# Reading side-chain swaps in a minibinder for a bacterial thioesterase domain-containing protein

The target is a bacterial thioesterase domain-containing protein.

Target sequence: MPEPTMPEIAEPETAGSDRSVSPPDIPLHTLLDLQVLPEVEGSTVSEVLMPVAPGAFGFTRNLHGGAIATLVDLACAIAAVRATGFDPSRESLVTSDMHLRYVGRPGTGNVIARSEVVRAGSQLIVIDCRVVDEDDHLVAVADLSMMRVSVRRPLDGPDAGAAPDAVGASSGSETAGRTVD

Starting binder sequence: GKELSLKERVRLYQNEKQVEAIFEKYYGPGASKGLSMEEQAERLLAYADRLSPEDRELVRAALAFYREMMAAMAQ

Folding the sequences together gives this model.
């Protein structure tokens, strides 16, 4: 067993250093073992890997169409975040539509969704995505739209919509008939 | 230089995760934070005789592949 270097290093400074911000674990993403690949310098493509493994299988040993859709949804969200400078304290991203065609079977042990923003408007982000295996064999093609939804205030303010998780402790400023998203 | 294929990039990524898991097995959870895969591998191999044979082989192979890919990109 190698000797650890921790006793020889004053680790308090390292404990305060954070090279990255990790998003919250999403149980569905964990179930599928979705892995965001490192960005490639000079590339606008975002890549997310999904193992071809039993947790992702459908009725046969083929990848479940819903697993592929989940992979595509995450990959497109990553691309949108990177393209827009997304601020989670002020906005949220929601998928408004997905058109997905299942066109092949993977020949290797992993599939990779490769997503690229086609257009980033003030509210609408259009994204293309292709799912390939490690040998670039095509598994699926998709196009997807995401909406930027404002999360403007915790309480009292101009009401542009309804929040999906507005708890009953909110002020009376929520307008009639609007939903929070 | 050479641009790495998707397969090569996935292998580098998976090797990085394997080395990280091995590093934290010997040095404790979170010990890999702030260290590159190359740094983790070098520190493990400084005490290679204290690693299990399986762990030693995995780390050596990962480091060798990493260096091969870096050399290919630099040309």
């Amino acid at each position: 067993m190698p000797e650890p270097t921790m006793p020889e290093i004053a680790e308090p400074e390292t404990a305060g250093s954070d090279r990255s911000v990790s998003p919250p674990d999403i149980p569905l993403h964990t179930l599928l073992d979705l892995q965001v690949l490192p960005e490639v310098e000079g590339s606008t493509v975002s890549e997310v890997l999904m193992p071809v493994a039993p947790g992702a299988f459908g009725f046969t040993r083929n990848l479940h169409g819903g697993a592929i859709a989940t992979l595509v949804d995450l990959a497109c969200a990553i691309a949108a975040v990177r393209a827009t400078g997304f601020d989670p304290s002020r906005e949220s991203l929601v998928t408004s539509d997905m058109h997905l065609r299942y066109v092949g079977r993977p020949g290797t042990g992993n599939v990779i969704a490769r997503s690229e923003v086609v257009r980033a408007g003030s509210q609408l982000i259009v994204i293309d995505c292709r799912v390939v295996d490690e040998d670039d064999h095509l598994v699926a093609v998709a196009d997807l739209s995401m909406m930027r939804v404002s999360v403007r205030r915790p309480l009292d303010g101009p009401d542009a919509g309804a929040a999906p998780d507005a708890v009953g402790a909110s002020s009376g400023s929520e307008t009639a008939g609007r939903t929070v998203d | 230089g050479k641009e790495l294929s998707l397969k090569e990039r996935v292998r580098l990524y998976q090797n990085e995760k394997q080395v990280e898991a091995i590093f934290e097995k010997y040095y404790g959870p979170g010990a890999s934070k702030g260290l590159s895969m190359e740094e983790q591998a070098e520190r493990l191999l400084a005490y290679a005789d204290r690693l299990s044979p399986e762990d030693r082989e995995l780390v050596r192979a990962a480091l060798a592949f990493y260096r091969e890919m870096m050399a290919a990109m630099a040309q």

Nothing here is measured in a lab: the structures are computer predictions, and so is the verdict on each swap.

## V10L + Q14E

V10L + Q14E underperforms the starting design in silico. Both positions lie on the binder's first helix. V10 nestles against target L49, I112 and E134; the longer leucine keeps the last two but trades L49 for L37. Binder Q14 grazes target N110, while the glutamate finds no lasting partner.

The binder also moves: its K17 gains a hydrogen bond to target Q35, but its L6 and K7 lose their packing against target I112 and E134, respectively. Leucine may be too bulky here, though either swap could be responsible. The starting design remains the current lead.

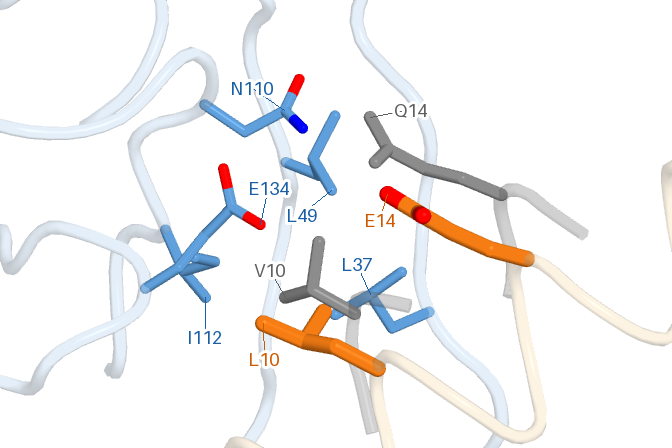
V10L + Q14E near target L37, L49, I112 and E134, with old side chains in gray, new ones in orange and target residues in blue. The close-ups each come from a single predicted structure, whose polar contacts are dashed; only those that persist from model to model count as bonds in the text.

## Y13H + K17R + R43F + Y47H

Y13H + K17R + R43F + Y47H outperforms the current lead in silico. On the first helix, Y13 lies against target Q35, L37 and P38. Histidine gives up P38 but keeps L37 and hydrogen-bonds to Q35. Where binder K17 has no stable contact, arginine forms a salt bridge with target D33 and both leans on and hydrogen-bonds to Q35. Its broad, charged tip suits such neighboring polar partners.

The other two positions also go from idle to engaged. F43, on the binder's second helix, settles against target T5, M6 and P7, and H47, in a loop, meets target P4. As the binder repositions, its Q14 hydrogen-bonds to target Q35 and its F23 reaches target M6. No single swap can claim the gain, and all four carry forward.

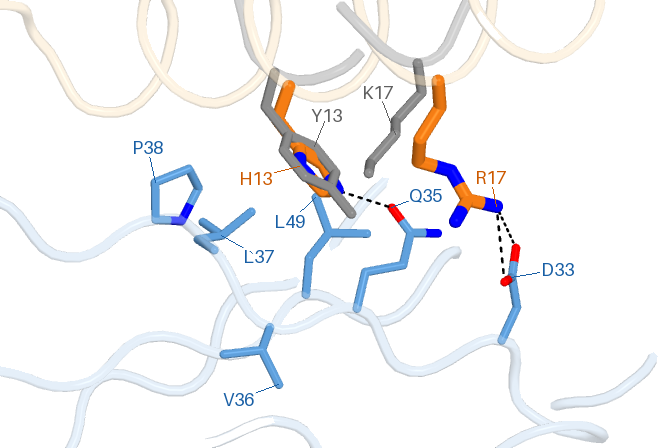
Y13H + K17R with target D33, Q35, L37 and P38.

## K2R + K7R + Q14N + L44N

In silico, K2R + K7R + Q14N + L44N underperforms the current lead. Binder positions 2, in a loop, and 44, on the second helix, have no persistent target contact before or after. R7 preserves the salt bridge that K7 makes with target D135.

The visible loss is at binder position 14, where the shorter asparagine only brushes target Q35 and N110, dropping the hydrogen bond to Q35. That may contribute, but L44N could also unsettle the binder, since asparagine is a poor helix former. None of these swaps is kept.

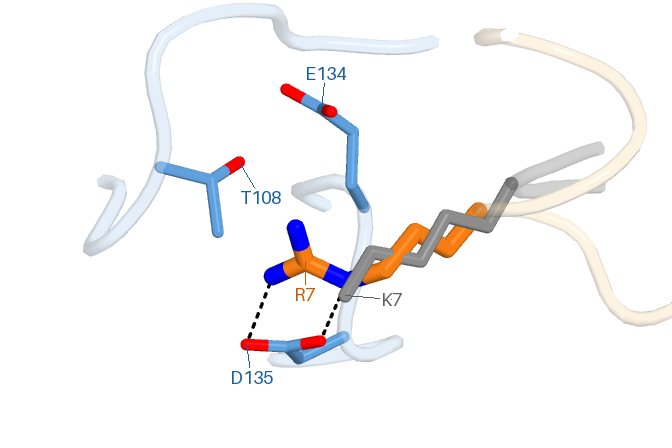
K7R beside target T108, E134 and D135.

## Q14L + N15D

The mutant Q14L + N15D outperforms the current lead in silico. Leucine gives up the hydrogen bond to target Q35 and only skims Q35, L49 and N110, so that bond is evidently dispensable. Next door on the first helix, neither N15 nor D15 holds on to the target. Meanwhile, contact with target M6 passes from binder F23 and F43 to binder Y27.

These contacts do not clearly explain the gain, although leucine's preference for helices might help. Both swaps join the current lead.

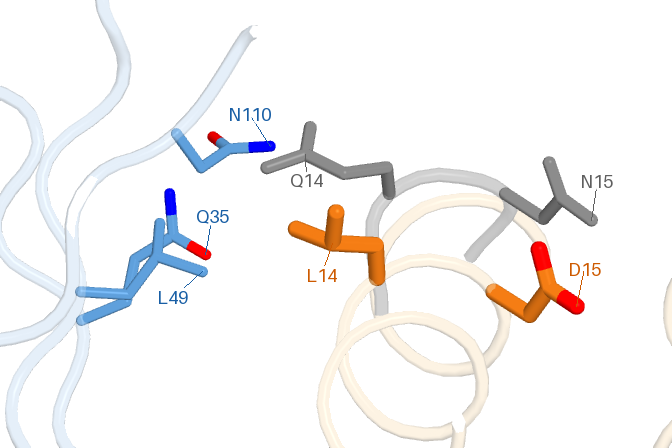
Q14L + N15D with target Q35, L49 and N110.

## L14E + Y27F

L14E + Y27F underperforms in silico. Binder E14 gains a hydrogen bond to target N110, but puts its negative charge close to target E134. Removing the hydroxyl from binder Y27 turns firm contact with target M6 and P7 into a glancing touch on M6, and the binder shifts. Repulsion and looser packing are both plausible costs, and the current lead stands.

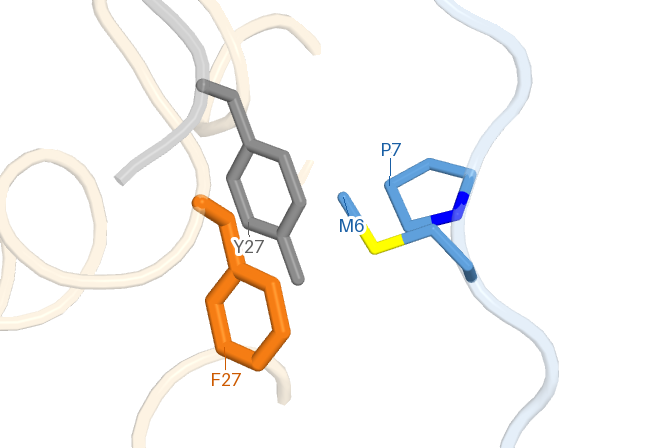
Y27F next to target M6 and P7.

## R9Q + R50K

R9Q + R50K underperforms the current lead in silico by a wide margin. R9, on the binder's first helix, rests against target V40 and forms a salt bridge with E47, despite the positive target R114 nearby. Shorter, neutral glutamine makes only faint contact with V40 and E47.

In a binder loop, R50 merely grazes target T5, and lysine loses even that. Because R9 has much more to lose, its replacement is the likelier cause.

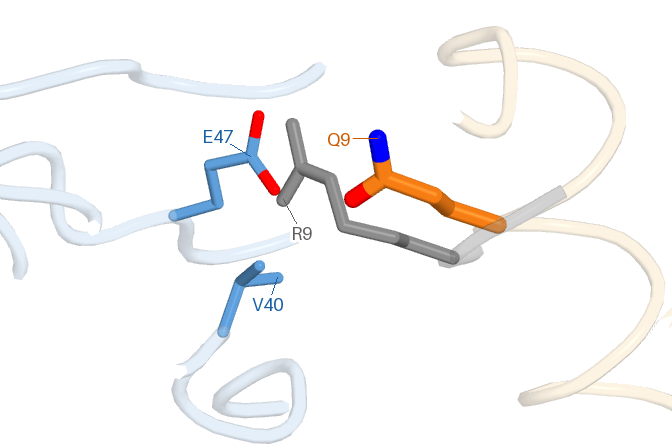
R9Q with target V40 and E47.

## R9L + R50Y

R9L + R50Y also heavily underperforms in silico. The model cannot place this binder reliably, so its new contacts are unknown. Leucine is hydrophobic enough for target V40, but cannot replace arginine's charge pairing with target E47. An effect of the tyrosine in the binder's loop cannot be excluded.

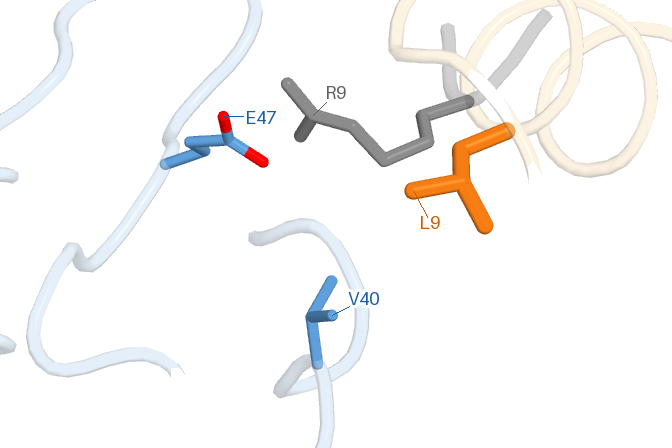
R9L with target V40 and E47.

## L6K + R9K + R17M + R50A

With L6K + R9K + R17M + R50A, the binder greatly underperforms the current lead in silico. No dependable arrangement emerges. Lysine puts a charge where binder L6 meets the hydrophobic target I112, and methionine cannot reproduce binder R17's salt bridge to target D33. Binder K9 stays positive, but with three other swaps present, this mutant cannot show whether lysine would serve there.

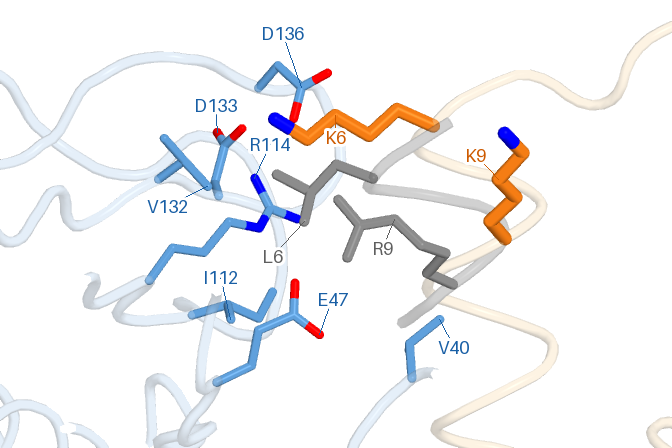
L6K + R9K among target V40, E47, I112 and R114.

## L6I + R9H

L6I + R9H underperforms in silico, and the gap is large. Yet contacts remain plentiful. Binder I6 keeps target I112 and adds E134 and D136. Binder H9 lies against target L37 and hydrogen-bonds to E47 and the backbone of P38.

However, the salt bridge to E47 is gone, the binder moves, and its Y27 lets go of target M6. Short, mostly neutral histidine is probably a poor stand-in for arginine. A longer set of contacts need not mean a better design.

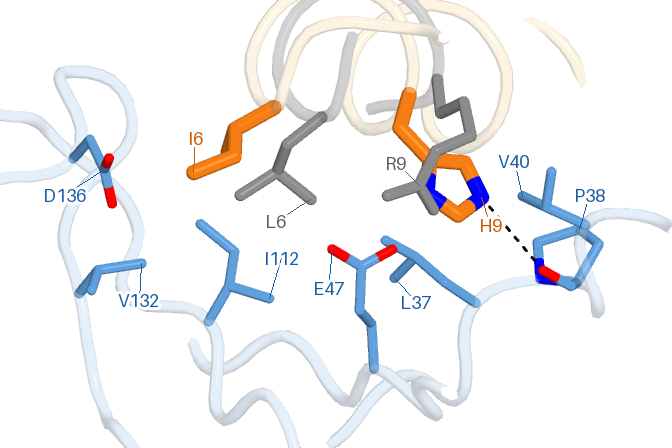
L6I + R9H with target L37, P38, E47, I112 and D136.

## L6M + R9N

In silico, L6M + R9N underperforms the current lead substantially. Binder M6 leaves target I112 for R114 and V132, while binder N9 only skims target L37, P38, V40 and E47. The binder slides, and its V10 parts from target E134. Losing both the I112 contact at position 6 and the salt bridge at position 9 plausibly loosens this end of the helix.

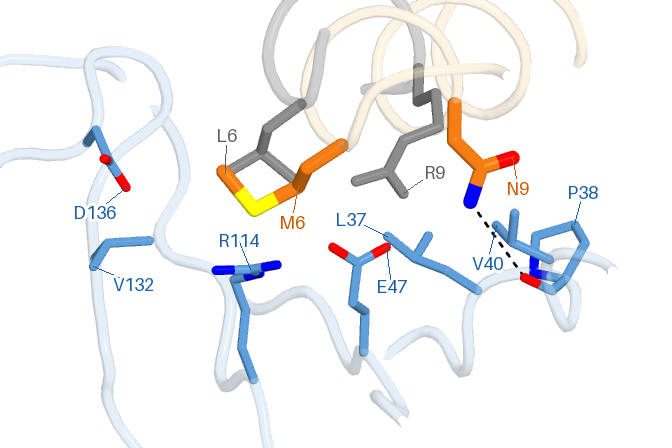
L6M + R9N with target V40, E47, R114 and V132.

## R9G + R17N

The pair R9G + R17N sharply underperforms in silico. Its placement on the target is uncertain. Neither new residue is charged, so the salt bridges to target E47 and D33 cannot survive. Glycine also makes a helix less stable, which may add to the damage.

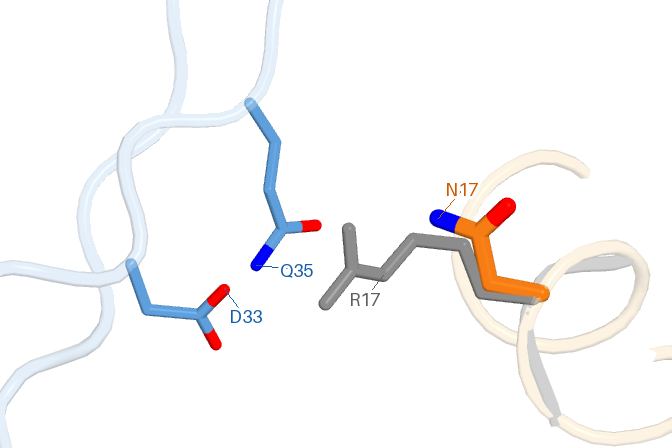
R17N with target D33 and Q35, the mutant laid onto the earlier design's pose.

## L6N + V10A + R17E + R50K

L6N + V10A + R17E + R50K underperforms the current lead in silico, again by a long way. The prediction settles on no trustworthy complex. Asparagine and alanine remove hydrophobic bulk from the two binder positions that cover target I112, and glutamate puts a negative charge where binder R17 pairs with target D33. Any of these could hurt, and their shares cannot be separated.

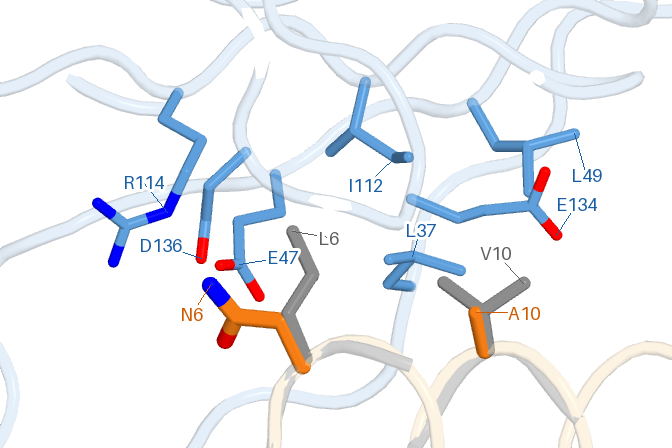
L6N + V10A near target L49, I112 and E134, the mutant overlaid on the earlier design's pose.

## L6E + L14I

The mutant L6E + L14I markedly underperforms in silico. It too lacks a reliable position on the target. Isoleucine is a mild change at binder position 14, which is only lightly engaged. Suspicion therefore falls on glutamate, which replaces a hydrophobic partner for target I112 with a charge, near acidic target residues such as D133 and D136.

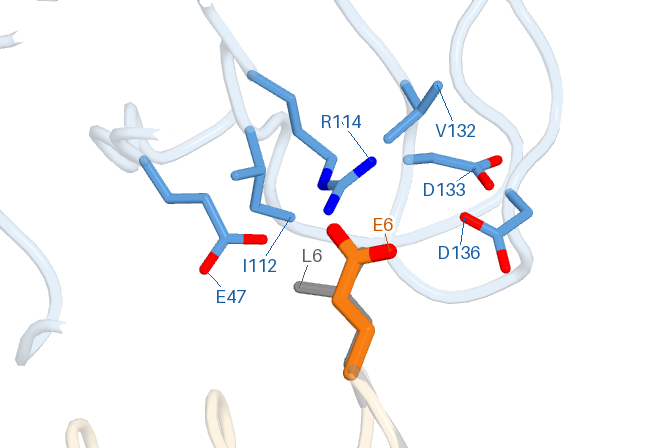
L6E near target I112, D133 and D136, the mutant superimposed on the earlier design's pose.

## L6I + V10Y + K33M + R50N

In silico, L6I + V10Y + K33M + R50N severely underperforms. The model leaves the complex unresolved. Binder loop residues K33 and R50 have only fleeting contacts to lose, with target P12 and T5. Tyrosine, however, is far larger than the valine that fits against target L49, I112 and E134. Crowding is a reasonable guess, though isoleucine at binder position 6 may also contribute.

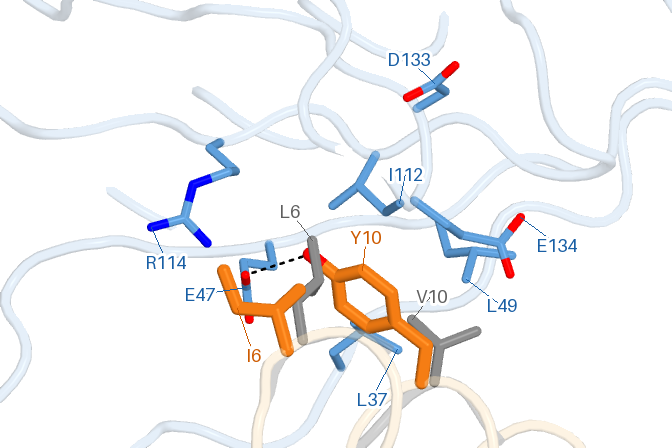
V10Y + L6I with target L37, L49, I112 and E134.

## R9V + R50G

R9V + R50G underperforms the current lead in silico by a large amount. Binder V9 just brushes target L37, with neither the V40 contact nor the E47 salt bridge, and binder G50 loses the light touch on target T5. Once more, a short, uncharged side chain appears unable to do arginine's job at position 9.

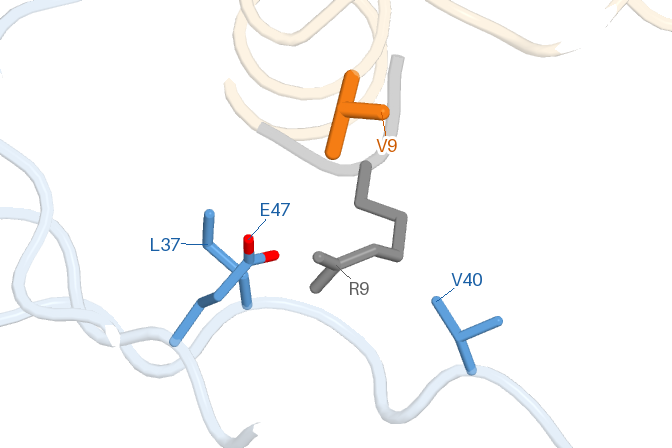
R9V with target L37, V40 and E47.

## The resulting design

The best design overall carries Y13H + Q14L + N15D + K17R + R43F + Y47H. It outperforms the starting design in silico, and its interface is predicted with confidence.

Final binder sequence: GKELSLKERVRLHLDERQVEAIFEKYYGPGASKGLSMEEQAEFLLAHADRLSPEDRELVRAALAFYREMMAAMAQ

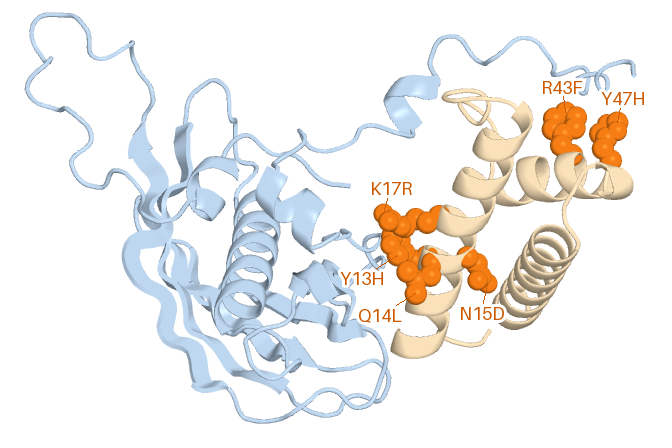
The final complex, with the target in pale blue, the binder in pale orange and side chains that differ from the start as orange spheres.

## What this target wants from a binder

The predictions favor a first helix that combines a compact hydrophobic patch with well-placed positive charges. Binder L6 and V10 cover target I112, with V10 also meeting L49 and E134. Binder R9 reaches target V40 and E47, K7 pairs with target D135, and R17 pairs with target D33 while sharing Q35 with binder H13. Beyond that helix, the favored design has aromatic rings against the target's N-terminal loop: Y27 on M6 and P7, and F43 on P7 and I9.

The predictions argue most consistently against replacing binder R9 or L6, since every mutant that does so falls far behind. They also disfavor resizing V10, giving up R17's positive charge, and placing glutamate at binder position 14, near target E134, where leucine is the preferred choice. Every swap here comes with at least one other, so these preferences are inferences from recurring patterns.